# Nanobody mutations against a bacterial DUSAM domain-containing protein

Target, a bacterial DUSAM domain-containing protein: MNEQHDWDKVREWEKRLDQDQVLAPDVTDLIRRVARDVAIPEEEAQRAVGTPIAATMLLREMSRRIREGSRRLMRAISEANRRKEAGDAAGARKILEEVLAAEIVPLYRQHVEAELSYLE

Starting nanobody (VHH): EVQLVESGGGLVQPGGSLRLSCAASGFDFSLYIMSWVRQAPGKGLEWVAVIAFFGGPTDYVDSVKGRFTISRDNAKKSLYLQMNSLRAEDTAVYYCARQGLGRGSRRSGHHVRGQGTLVTVSS

Computed backbone of the complex, before any changes:
Amino acid sequence: MNEQHDWDKVREWEKRLDQDQVLAPDVTDLIRRVARDVAIPEEEAQRAVGTPIAATMLLREMSRRIREGSRRLMRAISEANRRKEAGDAAGARKILEEVLAAEIVPLYRQHVEAELSYLE
Amino acid sequence: EVQLVESGGGLVQPGGSLRLSCAASGFDFSLYIMSWVRQAPGKGLEWVAVIAFFGGPTDYVDSVKGRFTISRDNAKKSLYLQMNSLRAEDTAVYYCARQGLGRGSRRSGHHVRGQGTLVTVSS
């Protein structure tokens, strides 16, 4: 079994009842990497890894951004697909454009941009 | 090179079950939304199911809701489709598909898909 993806690791940390070792170097490195992924400023991440409570709170916030962003993206893609199948490409485009205007997480923006490209 | 290889198709009777698998290679599987699409004889491509990343939400075309379950295992770089209560109208070639990323994805429908696996539901 090769390495687990960083975002999967953050989700596993959120599920832990006991946050022992949250300041271990491999965990603080994980926090810094994922903070960049989900548009959390580097200074905020650096401060958070200074105490167990702040690190735990940041892990929860990062997991929230991943989970809520994935839900938001999937809802938009599913509705856009239904409209495209119904012949309403303009409605599909509008849904995706509205999501893109509000989305700050780079990976999720890239997914919306690809979906817009499918509609031309 | 990006590759998607489907397996698990075959001949089953109505009411039967099959589990399709898709092995992915050549890209960071965890970052992509994955889907199953199908093409019945003489028909165009139909979207069947989609799954977001990181244990994310799923969605299905209405005709398969409650019967099909899409899942993924990022560690194994694999996508699955569990098909239960199969019907004759489910007969099709099933493709694993990777959604595109970024604006460079123009002019492609389901950007990357495998060669497909045939599912035949017949008495």

The site is mostly helical. The binder's CDR2 lies against target S70, L73 and M74 and reaches W7, CDR1 touches target H5 and H111, and CDR3 follows the target from L107 to Y118. Numbering is sequential along each chain, not an antibody scheme, and all mutations are in the binder. All structures and outcomes here are computed predictions, and none comes from experiment.

## G to Y at position 102

G102 in CDR3 makes a backbone-to-backbone hydrogen bond with target Q110. The tyrosine variant is level with the starting design by the score and is not kept. Y102 finds no steady partner, which suggests the lost bond is dispensable.

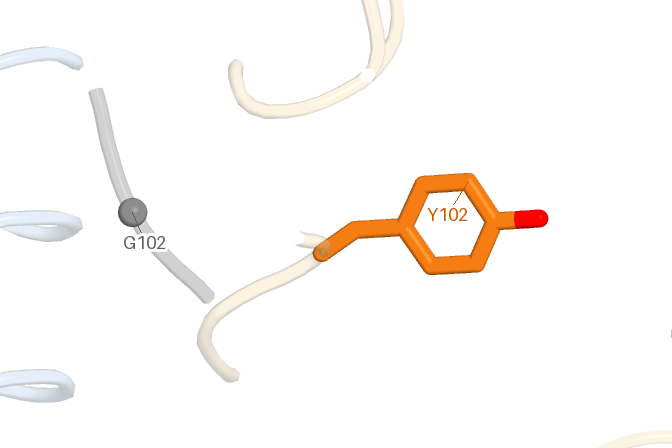
G to Y at position 102, with the old binder (gray side chain) overlaid on the new pose (orange) and no target residue, otherwise blue, near enough to draw. Here and below, any dashes link polar atoms that lie close in one sampled model; the text counts only contacts that most of the models share.

## F to M at position 53 and F to S at position 54

In CDR2, F53 rests against target L73, L107, Y108 and H111, while F54 covers target H5, W7 and D8. Replacing both is inferior by the score, so the baseline stands. The pose shifts: M53 touches target S70, Y108 and H111, and S54 keeps only a backbone hydrogen bond to target R11. Lost aromatic packing may be the cost, though the two effects cannot be separated.

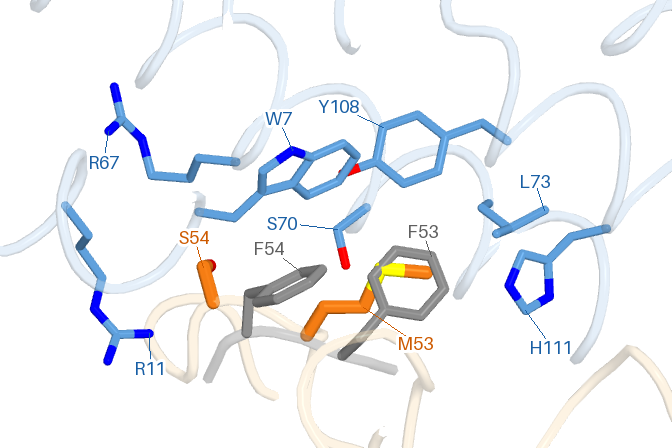
F to M at position 53 and F to S at position 54, among target W7, R11, S70, Y108 and H111.

## G to I at position 55 and D to R at position 59

G55 in CDR2 grazes target R11, and D59 hydrogen-bonds to target S78. This variant is inferior by the score and is dropped. I55 packs against R11, while R59 trades the hydrogen bond for contact with target M74 and R75. Repulsion between R59 and target R75 is a plausible cause, but neither mutation is tested alone.

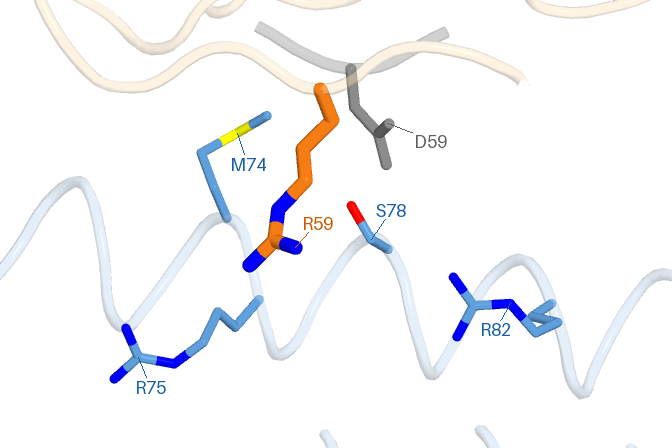
D to R at position 59, with target M74, R75, S78 and R82.

## R to H at position 107

R107 in CDR3 only brushes target S117 and E120. By the score, histidine makes no real difference, and arginine stays. The new side chain has no lasting contact, consistent with a peripheral position.

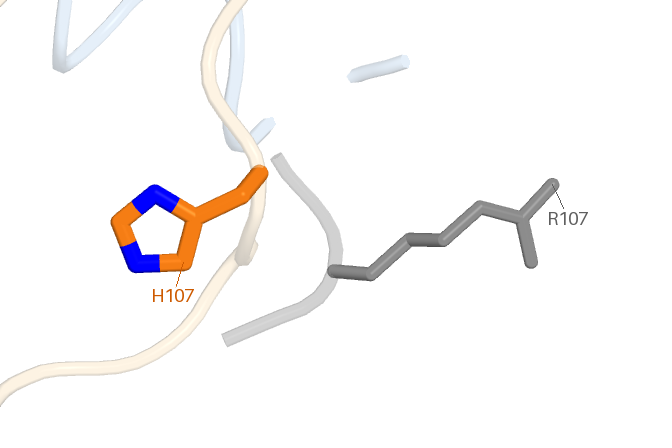
R to H at position 107, with the old binder overlaid on the new pose and no target residue in range.

## P to G at position 57 and H to E at position 110

P57 in CDR2 sits on target S70, R71 and M74, whereas H110 in CDR3 has no steady contact. The pair is far superior by the score and becomes the baseline.

G57 only skims target R71 and M74, as E110 does target Y118. However, binder A52 now packs against target S70 and M74, and F53 also reaches S70. Removing the rigid proline ring may let CDR2 settle against this helix, although the gain cannot be assigned to either mutation.

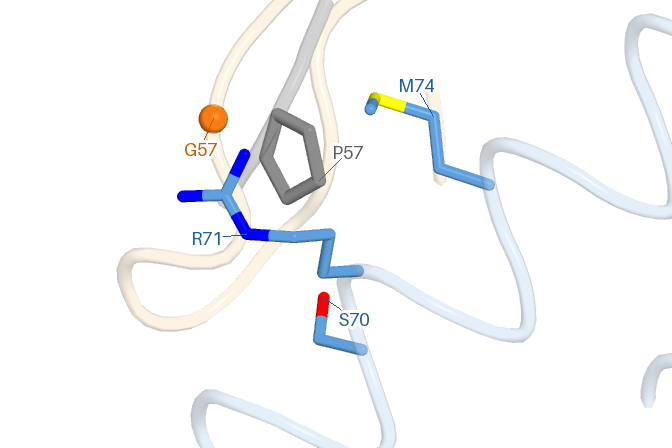
P to G at position 57, beside target S70, R71 and M74.

## F to D at position 54

F54 now contacts target H5, W7, D8 and I66, with a backbone hydrogen bond to R11. Aspartate is superior by the score and is carried forward.

D54 lies against target R67 and forms a salt bridge with target R71. In CDR1, S30 gains a hydrogen bond to target D8, L31 reaches target W7, and I33 reaches target I77. A carboxylate probably suits these arginines, offering a charge pairing that neither phenylalanine nor the earlier serine can.

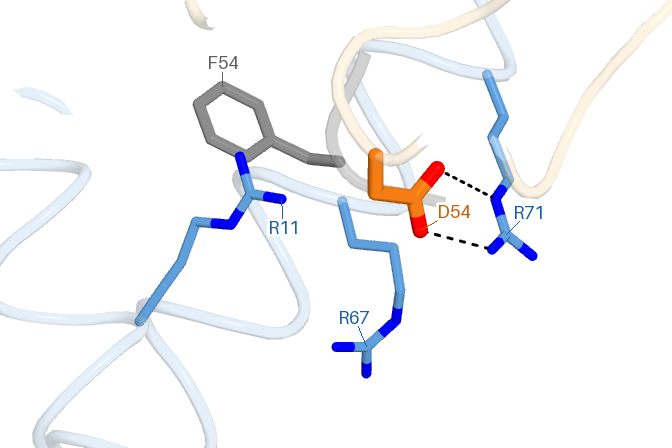
F to D at position 54, with the old binder overlaid on the new pose near target R11, R67 and R71.

## A to L at position 52

A52 in CDR2 nestles against target S70, R71 and M74. Leucine is far inferior by the score and is discarded. L52 touches target L73 and M74, the pose shifts, and CDR1 loses contacts with target H5, W7 and D8. The larger side chain seems not to fit without displacing the binder.

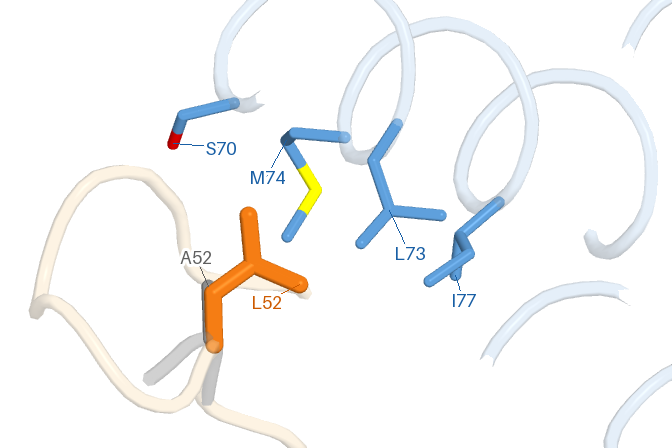
A to L at position 52, with the old binder overlaid on the new pose beside target S70, L73, M74 and I77.

## G to A at position 57

G57 makes only glancing contact with target R71 and M74. Alanine ties with the baseline by the score, and glycine remains. A57 packs against R71, so there appears to be room for a methyl group and no strict need for glycine's flexibility.

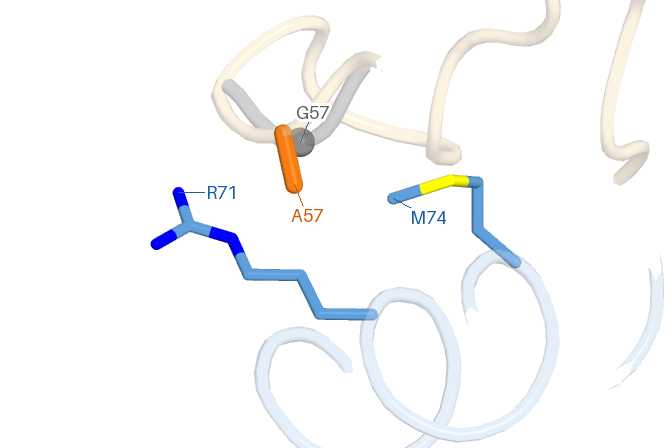
G to A at position 57, next to target R71 and M74.

## L to E at position 31 and G to T at position 109

L31 in CDR1 leans on target H5 and W7, and its backbone hydrogen-bonds to target H111. G109 in CDR3 grazes target Y118. By the score, the variant is far inferior, and it is set aside.

E31 keeps the backbone bond, hydrogen-bonds to target H5 and touches target L107, but leaves W7. T109 still only grazes Y118, and binder H111 loses its packing against target E115. Placing a charge in a hydrophobic patch may explain the decline, though threonine could contribute.

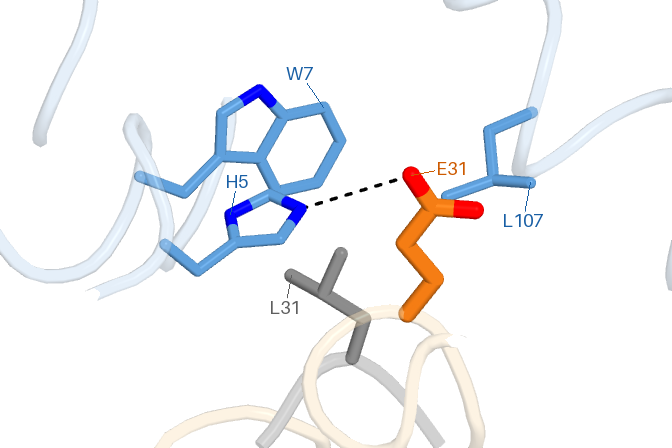
L to E at position 31, with target H5, W7 and L107.

## F to I at position 53

F53 now contacts target W7, S70 and Y108, with a backbone hydrogen bond to S70. Isoleucine is superior by the score and joins the baseline. I53 retains everything except the Y108 contact. A compact hydrophobic side chain may fit more easily, but the contacts alone do not explain the gain.

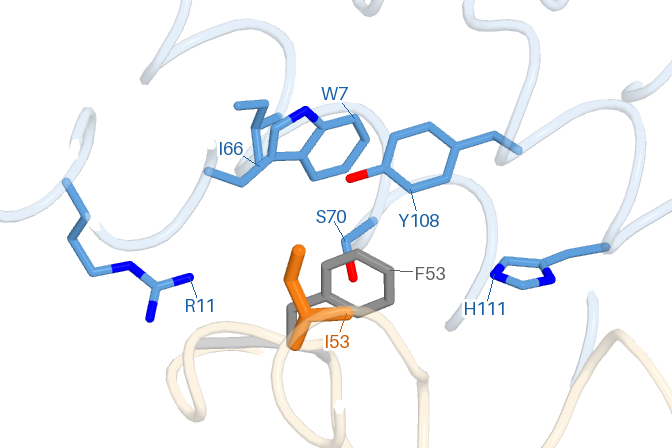
F to I at position 53, surrounded by target W7, I66, S70 and Y108.

## G to F at position 109

G109 lies at the fringe of target Y118. The score is essentially unchanged with phenylalanine, which is not adopted. F109 hardly engages Y118 either. Binder N74 gains contact with target D8, while L31 and L101 lose their backbone bonds to target H111, apparently at little net cost.

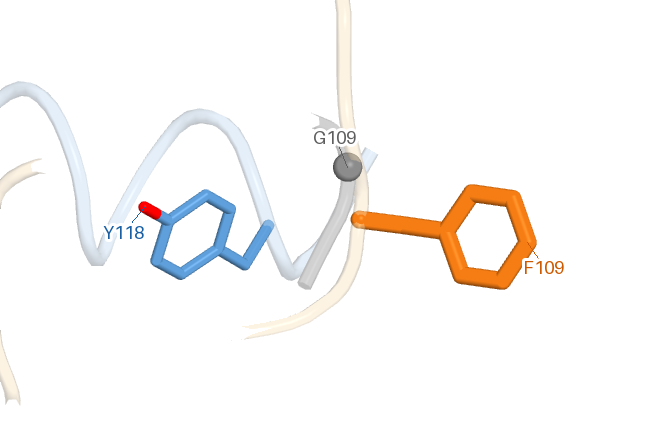
G to F at position 109, near target Y118.

## V to E at position 50

V50 in CDR2 packs against target M74. Glutamate is far inferior by the score, so valine stays. E50 still touches M74, but binder A52 no longer does, and I33 and W47 lose target I77 and S78 respectively. The likely penalty is stripping water from a carboxylate to place it against a nonpolar methionine.

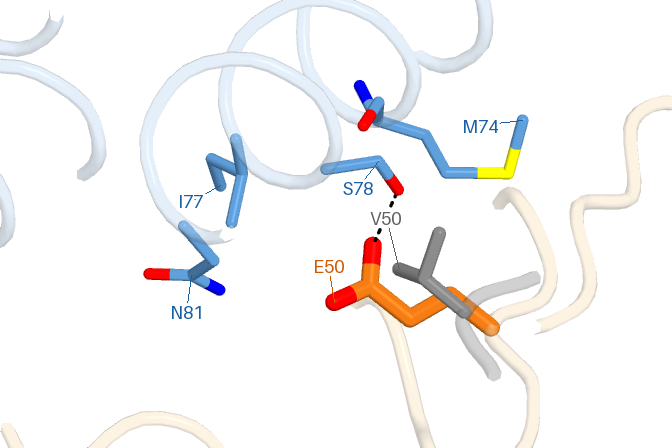
V to E at position 50, facing target M74, I77, S78 and N81.

## L to Y at position 101 and G to Y at position 109

In CDR3, L101 rests on target Q110 and H111, and G109 skims target Y118. The double mutation matches the baseline by the score and is not retained. Y101 keeps a backbone bond to target H111 and packs against target A114 instead, while Y109 remains marginal. This edge seems to accept bulk without rewarding it.

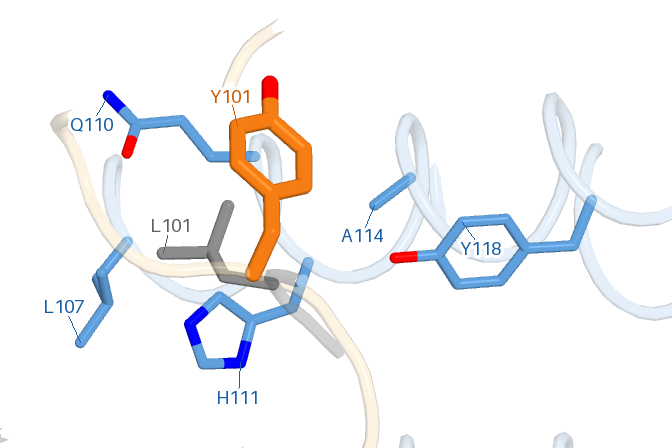
L to Y at position 101, along target L107, Q110, H111, A114 and Y118.

## E to F at position 110

E110 has only slight contact with target Y118. Phenylalanine is comparable by the score, leaving the baseline in place. F110 brushes target N81, and binder R106 reaches Y118 as G100 loses its bond to it. The negative charge at this position therefore looks unnecessary.

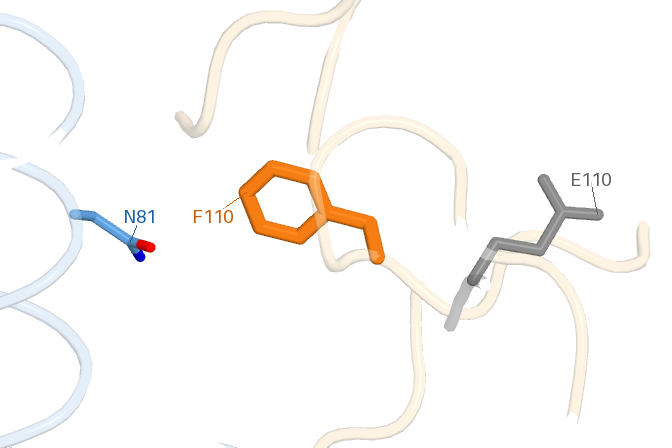
E to F at position 110, with the old binder overlaid on the new pose near target N81.

## I to Y at position 33

I33 in CDR1 sits on the hydrophobic patch of target L73, M74 and I77. The variant is far inferior by the score and is rejected. Y33 exchanges M74 for target H111 and hydrogen-bonds to target E115, while binder D28, W47 and Q99 lose contacts. The new bond probably cannot offset the disturbance from a larger ring.

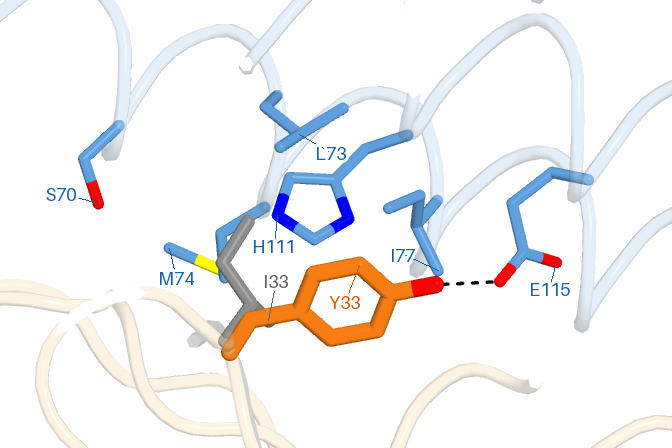
I to Y at position 33, against target L73, M74, I77, H111 and E115.

## E to H at position 110

This mutation restores the original histidine where E110 grazes target Y118. The two are equivalent by the score, and E110 stays. H110 makes the same faint contact, which points to P to G at position 57 as the likely source of the earlier paired gain.

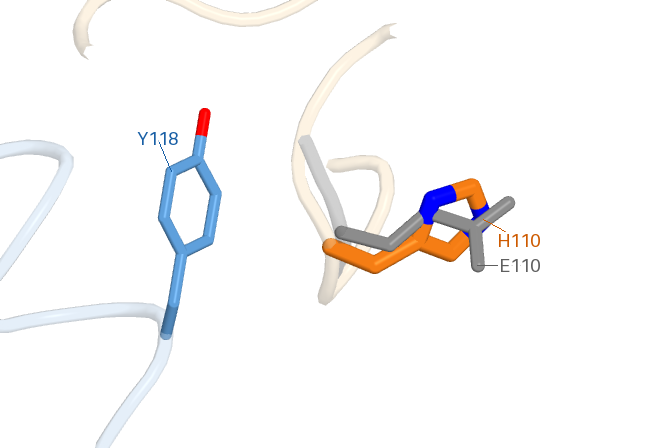
E to H at position 110, beside target Y118.

## S to N at position 30 and T to W at position 58

S30 in CDR1 hydrogen-bonds to target D8, and T58 in CDR2 scarcely reaches target M74. The variant is on a par with the baseline by the score and is not kept. N30 preserves the bond and W58 adds no firm contact, which probably explains the tie.

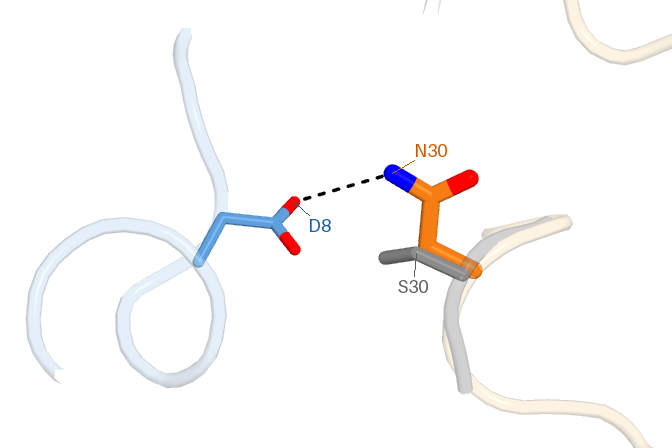
S to N at position 30, with target D8.

## The final design and what the target wants

The best design carries I53, D54, G57 and E110, and is far superior to the start by the score, with a confidently predicted interface.

Final sequence: EVQLVESGGGLVQPGGSLRLSCAASGFDFSLYIMSWVRQAPGKGLEWVAVIAIDGGGTDYVDSVKGRFTISRDNAKKSLYLQMNSLRAEDTAVYYCARQGLGRGSRRSGEHVRGQGTLVTVSS

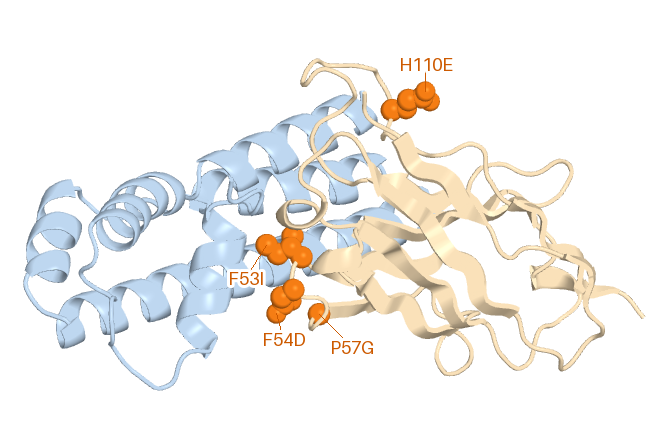
The final complex, with the target pale blue, the binder pale orange and the mutated side chains as orange spheres.

The predictions favor modestly sized nonpolar side chains against the target helix from S70 to I77: binder I33, V50, A52 and I53, with glycine or alanine at position 57. Binder L31 adds hydrophobic contact at target H5 and W7. Around this core, they favor acids facing arginines, with binder D54 meeting target R71 and binder D59 meeting target S78 and R82. Serine or asparagine at position 30 supplies a hydrogen bond to target D8.

In the model, framework W47 also lies along target S78 to R82, and the CDR3 backbone at positions 100 to 102 bonds to target H111, E115 and Y118. Variants confined to CDR3 make little difference. For predicted binding, the clearest things to avoid are extra bulk at positions 33 and 52 and an acid at 50. Paired mutations also caution against an acid at 31 and a positive charge at 59.